A methionine, set on a strand between a threonine and an arginine, marks the middle of this site on a blue (type 1) copper domain-containing protein from Pseudomonadota. The binder is a 116-residue nanobody. Every structure and binding outcome here is computed, and none is measured.

Target: MKTIKSLLLVLGLSPMLVWAAGSMEGHASPASASKSAAGQPGKPAKVSRTVNVTMSDTMRFAPDSIQVKRGETVRFVVRNVGKVEHEMVIGTAAELKEHAQMMRSMPDAKHPTPNQITLAPGKQGTLVWQFDGPGTVEFACLVPGHFEAGMVGKVAVK

Starting nanobody: QVQLVESGGGLVQPGGRLRLSCAASGFGSEIIVMQWYRQSPGTERELVAAINLATGETDYGDSVKGRFTISRDNAKTTVYLEMNSLKPEDTATYYCSAGTYNKRYWGRGTQVTVSS

Backbone model:
């Protein structure tokens, strides 16, 4: 399964104007990534706190339960302390379930996206996310089988 | 039929110890990880301990590190939670969980009460 493309994130369309139907249509707005109920990529200048997250071969995030304030931007410093690849993917429960099913059929179809970080054993990286609405947001490892084994965490957005 | 059966819960004084067991049976696919979770009334379920059954790698919740130890038997069908230096804050229902590559399973739980 080597031919699949991952989620395409499209920010902002540059301006303008590409054809002359005498209308109307204002300048084409940049196509934005759809807002998710899970939030949006955060701006580093707006980070209000840093949370350290480890991923292990026990199929766990530590911590696996986090509370944040509505509108809060969090920097996650994520470290893979295991011996296999792990990732942290932020999304709604529905988005993560759908993505997990795709990854089981097309496991090599990974693309960099702002809602996830994938780490080889022993590696560390950062993920900056803004949590917009009240509710529950999830994060999971979508390496095939890991989500199903319970590698999931929750963010309560108050 | 898949079953996870916890045992060993009970009433104990502060500073005491208990040993919980979780026996897994009826699994048709390999169990990758087994965990202990706990939940007190009015709180969310929290991780206590986890073990990778193949490698023996363990992980612990911050509130129990150094006091609790998870282990497995040689057949990799039973895990244990050795709980030492128990505190009233450890009072909860303790649940066993088992993860395969296809699904996660839960036991019915066993009560631990730490009280004078």
């Amino acid at each position: 399964m080597k031919t699949i493309k991952s989620l395409l994130l499209v920010l902002g369309l540059s301006p303008m104007l590409v054809w002359a139907a005498g209308s109307m249509e204002g300048h084409a707005s940049p196509a934005s990534a759809s807002k998710s109920a899970a939030g949006q990529p955060g701006k580093p200048a707006k980070v209000s706190r840093t949370v350290n997250v480890t991923m292990s071969d026990t199929m766990r995030f530590a911590p696996d339960s986090i509370q944040v304030k509505r509108g809060e931007t969090v920097r996650f410093v994520v470290r893979n302390v295991g011996k296999v690849e792990h990732e942290m993917v932020i999304g709604t429960a529905a988005e993560l379930k759908e993505h997990a099913q795709m990854m089981r059929s097309m496991p090599d179809a990974k693309h960099p996206t702002p809602n996830q970080i994938t780490l080889a054993p022993g590696k560390q990286g950062t993920l900056v996310w803004q949590f917009d609405g009240p509710g529950t947001v999830e994060f999971a490892c979508l390496v095939p089988g890991h989500f199903e084994a319970g590698m999931v965490g929750k963010v309560a957005v108050k | 039929q898949v079953q996870l059966v916890e045992s060993g819960g009970g009433l104990v004084q502060p500073g005491g110890r208990l040993r919980l067991s979780c026996a897994a049976s009826g699994f048709g696919s390999e169990i990758i990880v087994m965990q202990w979770y706990r939940q007190s009334p009015g709180t969310e379920r929290e991780l206590v301990a986890a073990i990778n059954l193949a490698t023996g790698e363990t992980d612990y919740g911050d509130s129990v590190k150094g006091r609790f130890t998870i282990s497995r038997d040689n057949a990799k069908t039973t895990v244990y939670l050795e709980m030492n230096s128990l505190k009233p804050e450890d009072t909860a229902t303790y649940y066993c969980s088992a993860g395969t590559y296809n699904k996660r399973y839960w036991g019915r739980g066993t009560q631990v009460t730490v009280s004078s």

Numbering runs sequentially along each chain, with no antibody scheme. At the start, the binder's CDR1 rests on target T58 and that methionine, M59, while CDR2 meets D57 and T58. Framework residues touch target R60, and CDR3 reaches target R104, G145, E148 and G150. Both chains have a T58 and an R104, so watch whose is whose. All edits are to the binder, and each mutant builds on the running best.

## Mutant 1: G99A

Which way does G99A shift affinity?

Prediction: Downward; affinity likely drops sharply.

In CDR3, G99 only grazes target A149. With alanine, no reliable binding pose emerges. The added methyl may not fit this arrangement of the interface, or the loop may need glycine's flexibility to adopt it.

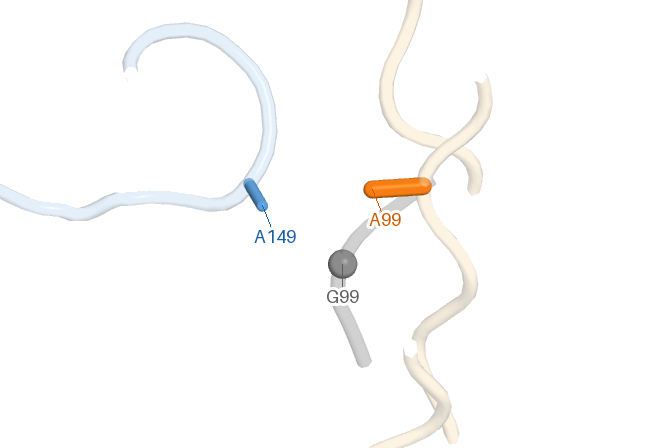
G99A beside target A149, with the old side chain in gray, the new one in orange and target residues in blue. Only one of the repeated predictions is pictured each time, with dashes for its possible hydrogen bonds; the text follows the consensus of the predictions, so the two can differ.

## Mutant 2: V33I

Can V33I out-bind the running best?

Prediction: No, it falls far short.

V33 in CDR1 sits against target T58 and M59. Isoleucine is similarly hydrophobic and just one carbon larger, yet the complex becomes uncertain, suggesting little spare room here.

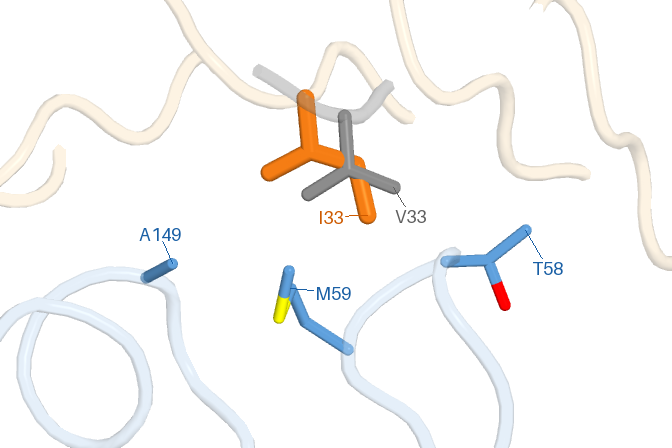
V33I with target T58, M59 and A149.

## Mutant 3: R104E

Quick check on R104E: gain, loss, or wash?

Prediction: A large loss.

The binder's R104, in CDR3, contacts target G150 and forms a backbone-to-backbone hydrogen bond with E148. It also lies near the like-charged target R60. Reversing the charge could relieve that repulsion, but it puts an acid near E148, and no convincing pose results.

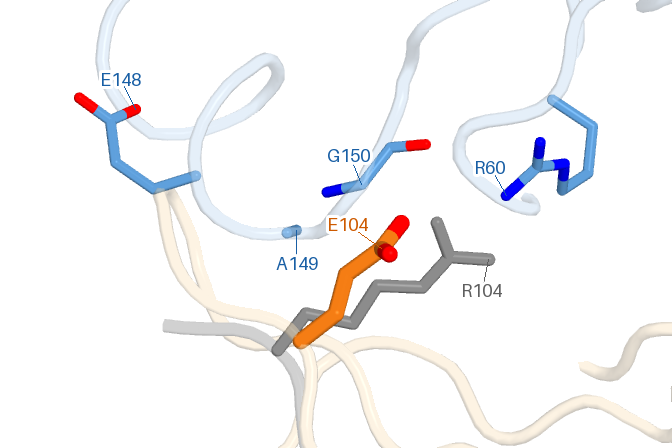
R104E laid onto the earlier pose, with target R60, E148, A149 and G150.

## Mutant 4: E57R+T58S+K103R

Can I make E57R+T58S+K103R without losing binding?

Prediction: No, binding likely drops steeply.

In CDR2, E57 leans on target T58, close to the like-charged D57. The binder's T58 only brushes its target namesake, as CDR3's K103 does target E148. Arginine could in principle pair with D57, but this mutant has no dependable pose, and the blame cannot be assigned to one edit.

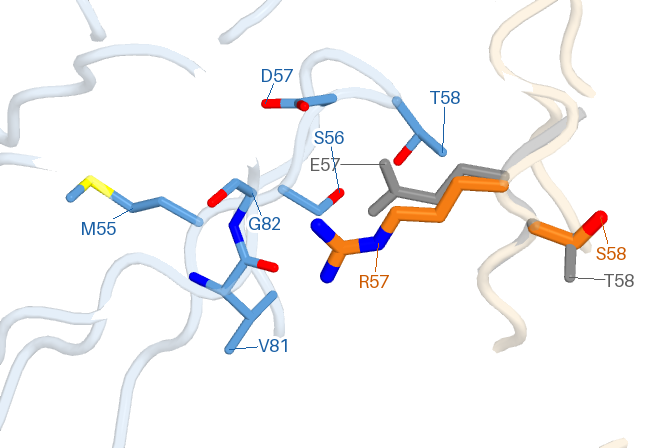
E57R and T58S laid onto the earlier pose, near target S56, D57 and T58.

## Mutant 5: R104I

Does R104I strengthen the binder's hold?

Prediction: No, binding gets much weaker.

Isoleucine removes the positive charge near target R60 without adding a negative one, and the pose is again unresolved. Arginine's reach or charge beside target E148 and G150 may be worth more than the repulsion costs.

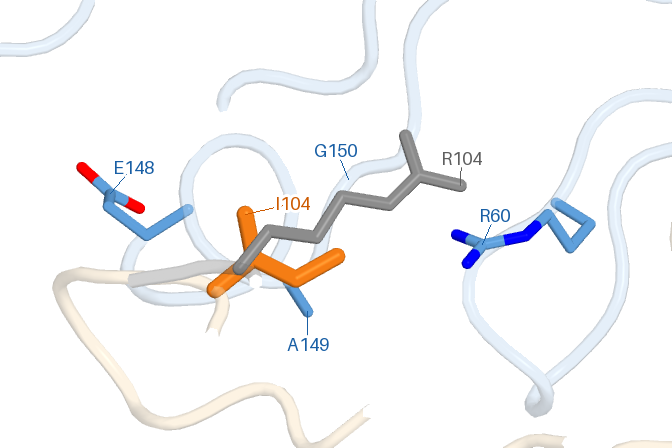
R104I with target R60, E148, A149 and G150.

## Mutant 6: V33S

Where does V33S send affinity?

Prediction: Downward; a large drop is likely.

Small, polar serine gives up the hydrophobic surface that valine presents to target T58 and M59, and no clear binding mode remains. Together with V33I, this suggests that both size and nonpolar character matter.

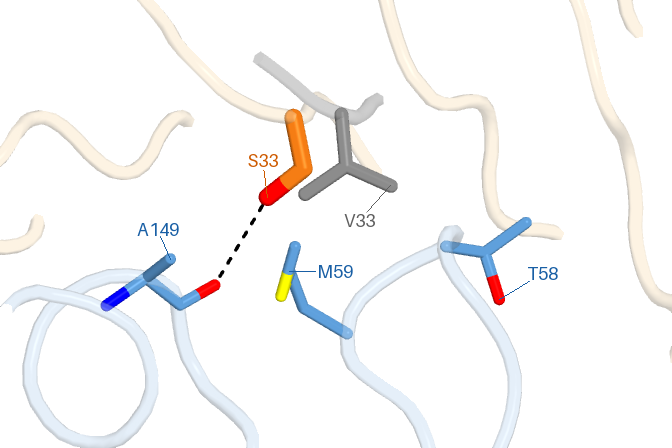
V33S with target T58, M59 and A149.

## Mutant 7: E57Y

Can E57Y beat the running best?

Prediction: No, it trails by a wide margin.

Tyrosine removes the acid next to target D57, but puts a bulky ring where glutamate meets target T58. The model cannot place this binder with confidence, so removing the like charge is apparently not enough.

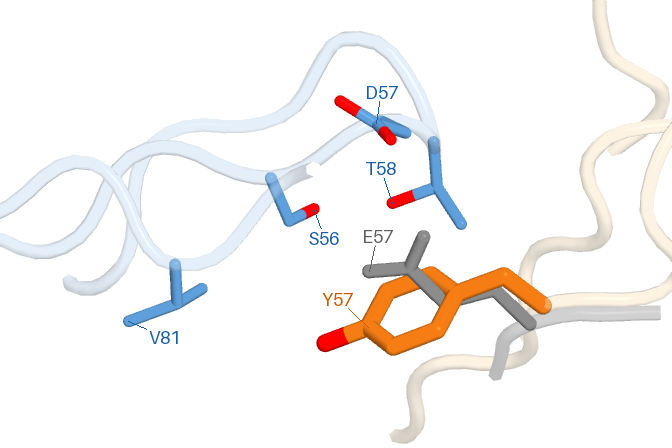
E57Y with target S56, D57, T58 and V81.

## Mutant 8: D59S

Is D59S a gain, a loss, or a wash?

Prediction: A heavy loss.

D59 in CDR2 rests against target T58, with R60 nearby. Serine is shorter and uncharged, and the binder finds no settled position. The lost packing, the lost charge or both could be responsible.

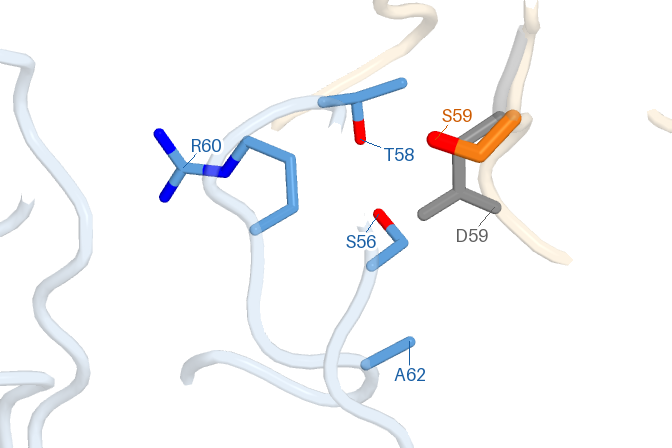
D59S laid onto the earlier pose, with target S56, T58, R60 and A62.

## Mutant 9: Y101E

Is Y101E safe for binding?

Prediction: Yes, binding should improve.

Y101 in CDR3 lies against target G145 and hydrogen-bonds through its backbone to target R104. Glutamate only skims G145 and E148, so the contacts do not explain the gain, though a negative charge may suit the neighborhood of target R104. Y101E is carried forward.

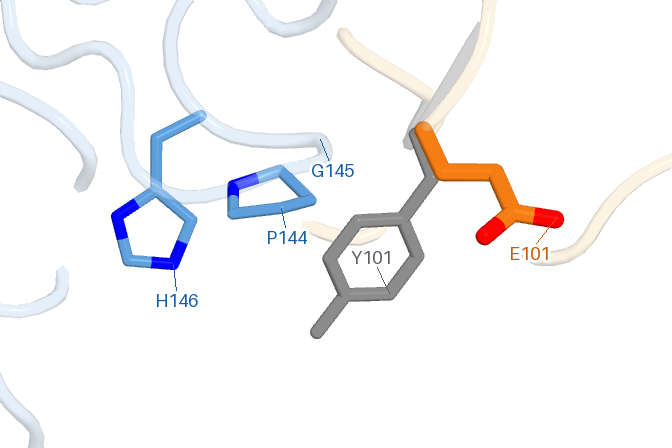
Y101E with target P144, G145 and H146.

## Mutant 10: N52I

Does N52I tighten the binder's grip?

Prediction: No, binding weakens greatly.

N52 in CDR2 hydrogen-bonds to the backbone of target D57. Isoleucine's side chain cannot make that bond, and no trustworthy pose appears. In this background, nothing seems to compensate.

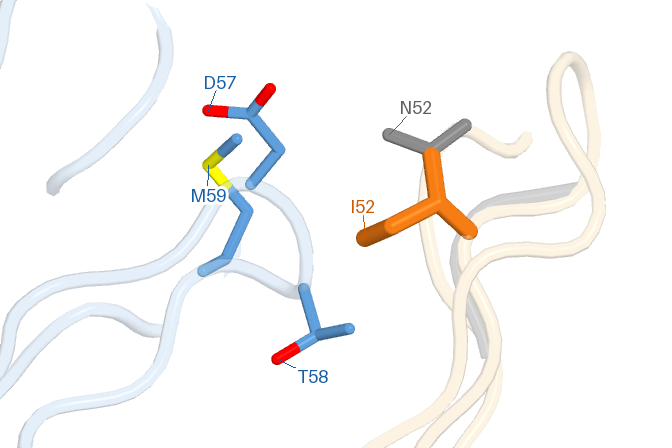
N52I laid onto the earlier pose, with target D57, T58 and M59.

## Mutant 11: N52I+E57I+N102F

Which way does N52I+E57I+N102F move affinity?

Prediction: Upward; affinity likely rises.

The binder shifts its pose. I52 trades the hydrogen bond for hydrophobic contact with target M59 and V84. I57 lies along target D57 and K83, free of glutamate's charge repulsion. In CDR3, N102 had only grazed target E148, whereas F102 sits against target R104, a natural partner for an aromatic ring.

Elsewhere, the binder's I32 moves from target M59 to G145, its V33 exchanges target T58 for A149, and its Q35 hydrogen-bonds to the target T58 backbone. Its D59 gives up a salt bridge to target R60.

N52I alone was a predicted loss, so its value evidently depends on its company. No single edit can take the credit, and all three are kept.

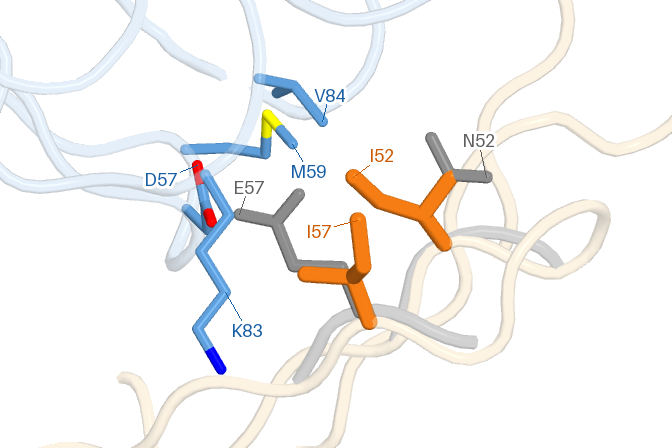
E57I and N52I, with the old binder laid onto the new pose, among target D57, M59, K83 and V84.

## Mutant 12: G99A

Can G99A out-bind the current running best?

Prediction: Yes, it can.

G99 has no stable target contact in this pose, while alanine nestles against target E148 and A149. The binder's Y37 also gains a hydrogen bond to the A149 backbone, and its R104 to the E148 backbone. The shifted pose has plausibly opened space for a methyl that the starting design could not accommodate. G99A is kept.

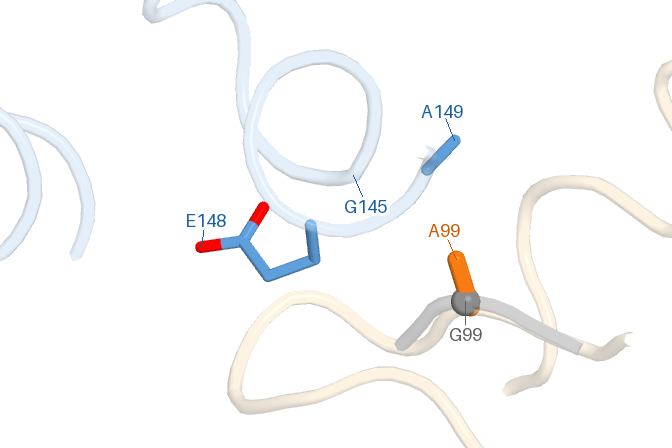
G99A with target G145, E148 and A149.

## Mutant 13: I52R+D59E+E101D

Gain, loss, or wash for I52R+D59E+E101D?

Prediction: A large loss.

Arginine brings charge to I52's hydrophobic spot on target M59 and V84. D59E lengthens a residue that now touches target D57 and T58 and hydrogen-bonds to the D57 backbone. E101D shortens one that now rests on target R104, bonding to it through its own backbone. Any of these could explain why no firm pose is found.

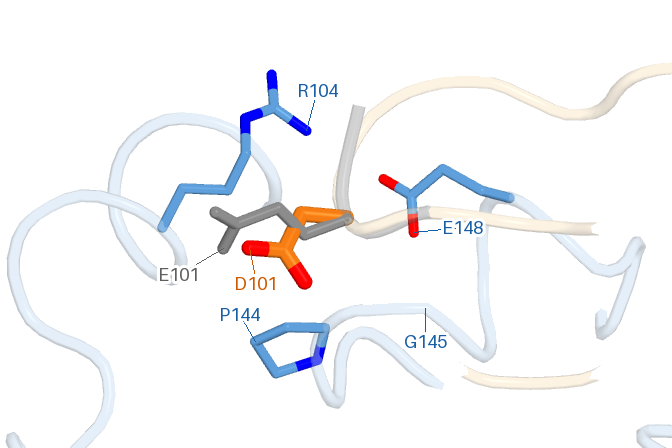
E101D laid onto the earlier pose, with target R104, P144, G145 and E148.

## Mutant 14: K103R

Can I make K103R without giving up binding?

Prediction: Yes, binding should hold steady.

Lysine and arginine both carry a positive charge, and both make only glancing contact with target E148. With no clear benefit, the running best keeps K103.

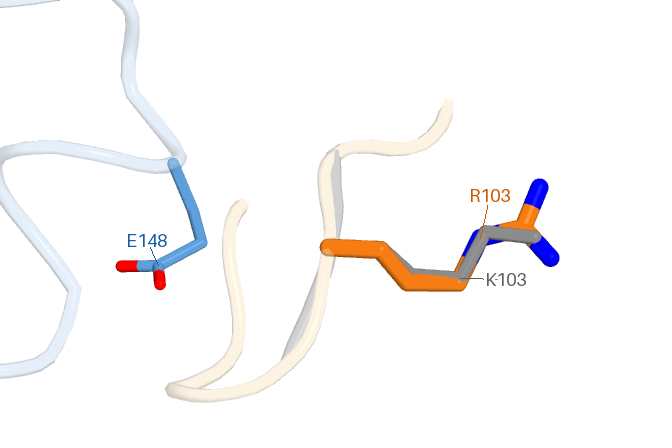
K103R beside target E148.

## Mutant 15: A50V+I57Y+R104F

Does A50V+I57Y+R104F strengthen binding?

Prediction: No, binding gets far weaker.

A50 in CDR2 sits against target T58, and I57 against D57 and K83, so larger replacements may crowd both spots. The binder's R104 lies across target E148 and A149 and hydrogen-bonds to their backbones, which a phenylalanine side chain cannot do. The pose becomes uncertain, and the three effects cannot be separated.

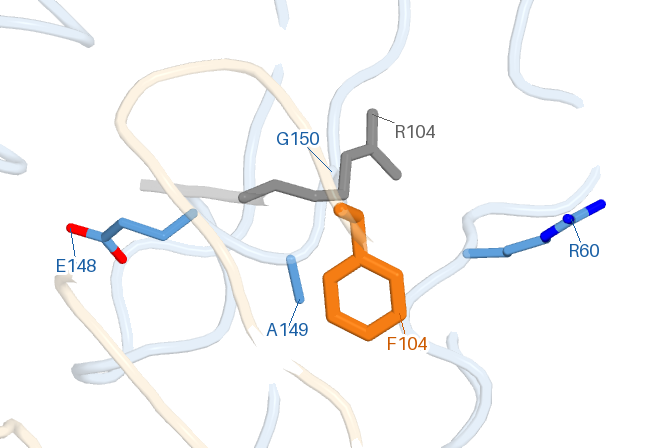
R104F with target R60, E148, A149 and G150.

## Mutant 16: I52T+D59E+F102S

In which direction does I52T+D59E+F102S push affinity?

Prediction: Downward; affinity likely plunges.

Threonine and serine offer less nonpolar surface where I52 meets target M59 and V84 and where F102 meets target R104. Glutamate again lengthens the residue beside target D57 and T58. No credible pose survives, though which edit matters most is unknown.

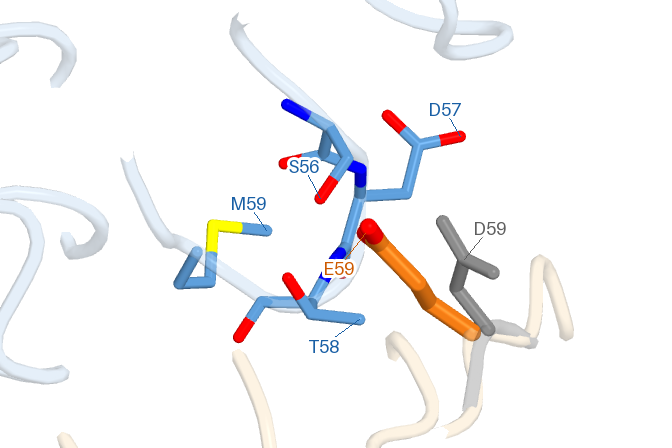
D59E laid onto the earlier pose, with target S56, D57, T58 and M59.

## Mutant 17: D59Q

Can D59Q outdo the running best?

Prediction: No, it falls far short.

Glutamine keeps aspartate's hydrogen bond to the target D57 backbone and its packing against target D57 and T58. Farther away, the binder's I32 loses touch with target G145. That hardly explains so large a drop, but aspartate's charge or shorter length may matter.

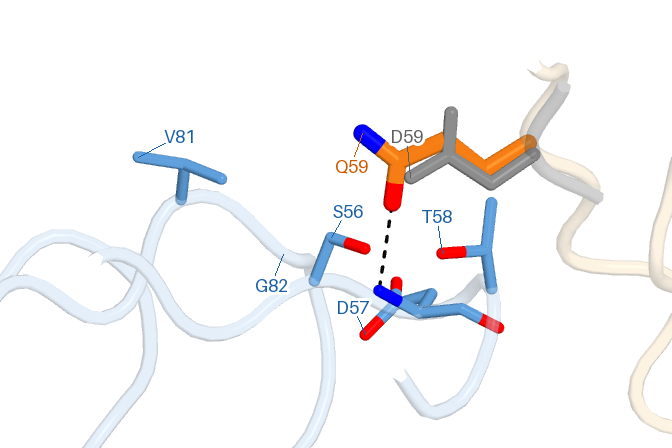
D59Q with target S56, D57, T58, V81 and G82.

## Mutant 18: E30S

Quick check on E30S: gain, loss, or wash?

Prediction: A wash.

Neither glutamate nor serine makes lasting contact with the target from this CDR1 position, which fits the unchanged outcome. The running best keeps E30.

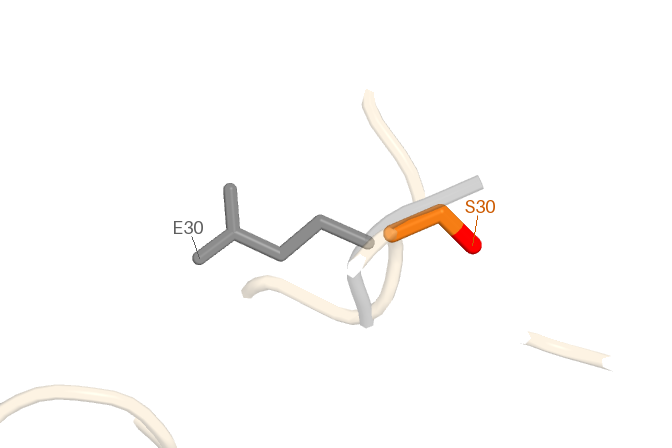
E30S, with no target residue close enough to draw.

## What this target wants

The overall best is mutant 12, carrying N52I+E57I+G99A+Y101E+N102F. It has a confidently modelled interface and is predicted to bind far better than the starting nanobody.

Final nanobody: QVQLVESGGGLVQPGGRLRLSCAASGFGSEIIVMQWYRQSPGTERELVAAIILATGITDYGDSVKGRFTISRDNAKTTVYLEMNSLKPEDTATYYCSAATEFKRYWGRGTQVTVSS

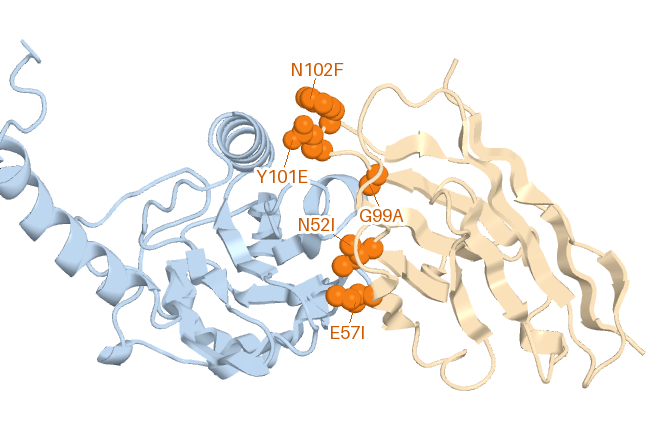
The final complex, with the target in pale blue, the binder in pale orange and side chains that differ from the start as orange spheres.

The predictions favor compact hydrophobic side chains across the middle of the site: binder V33 on target M59 and A149, I52 on M59 and V84, and I57 along D57 and K83. The two isoleucines arrive together with F102, which joins E101 against target R104, so treat those three as a package. In that pose, alanine is favored at binder position 99, against target E148 and A149.

Polar groups tie the binder to the target's backbone: Q35 to target T58 and A149, D59 to D57, and the binder's R104 to E148 and A149. Framework Y37 hydrogen-bonds to target R60 and the A149 backbone, while L47 covers target T58 and R60.

The predictions argue against replacing the binder's V33, D59 or R104, even though that arginine sits near a like charge. Every mutant with tyrosine or arginine at position 57 also fares poorly, while positions 30 and 103 tolerate the single swaps tried. Above all, judge an edit in its context: N52I and G99A are each a predicted loss in one setting and part of the best design in another.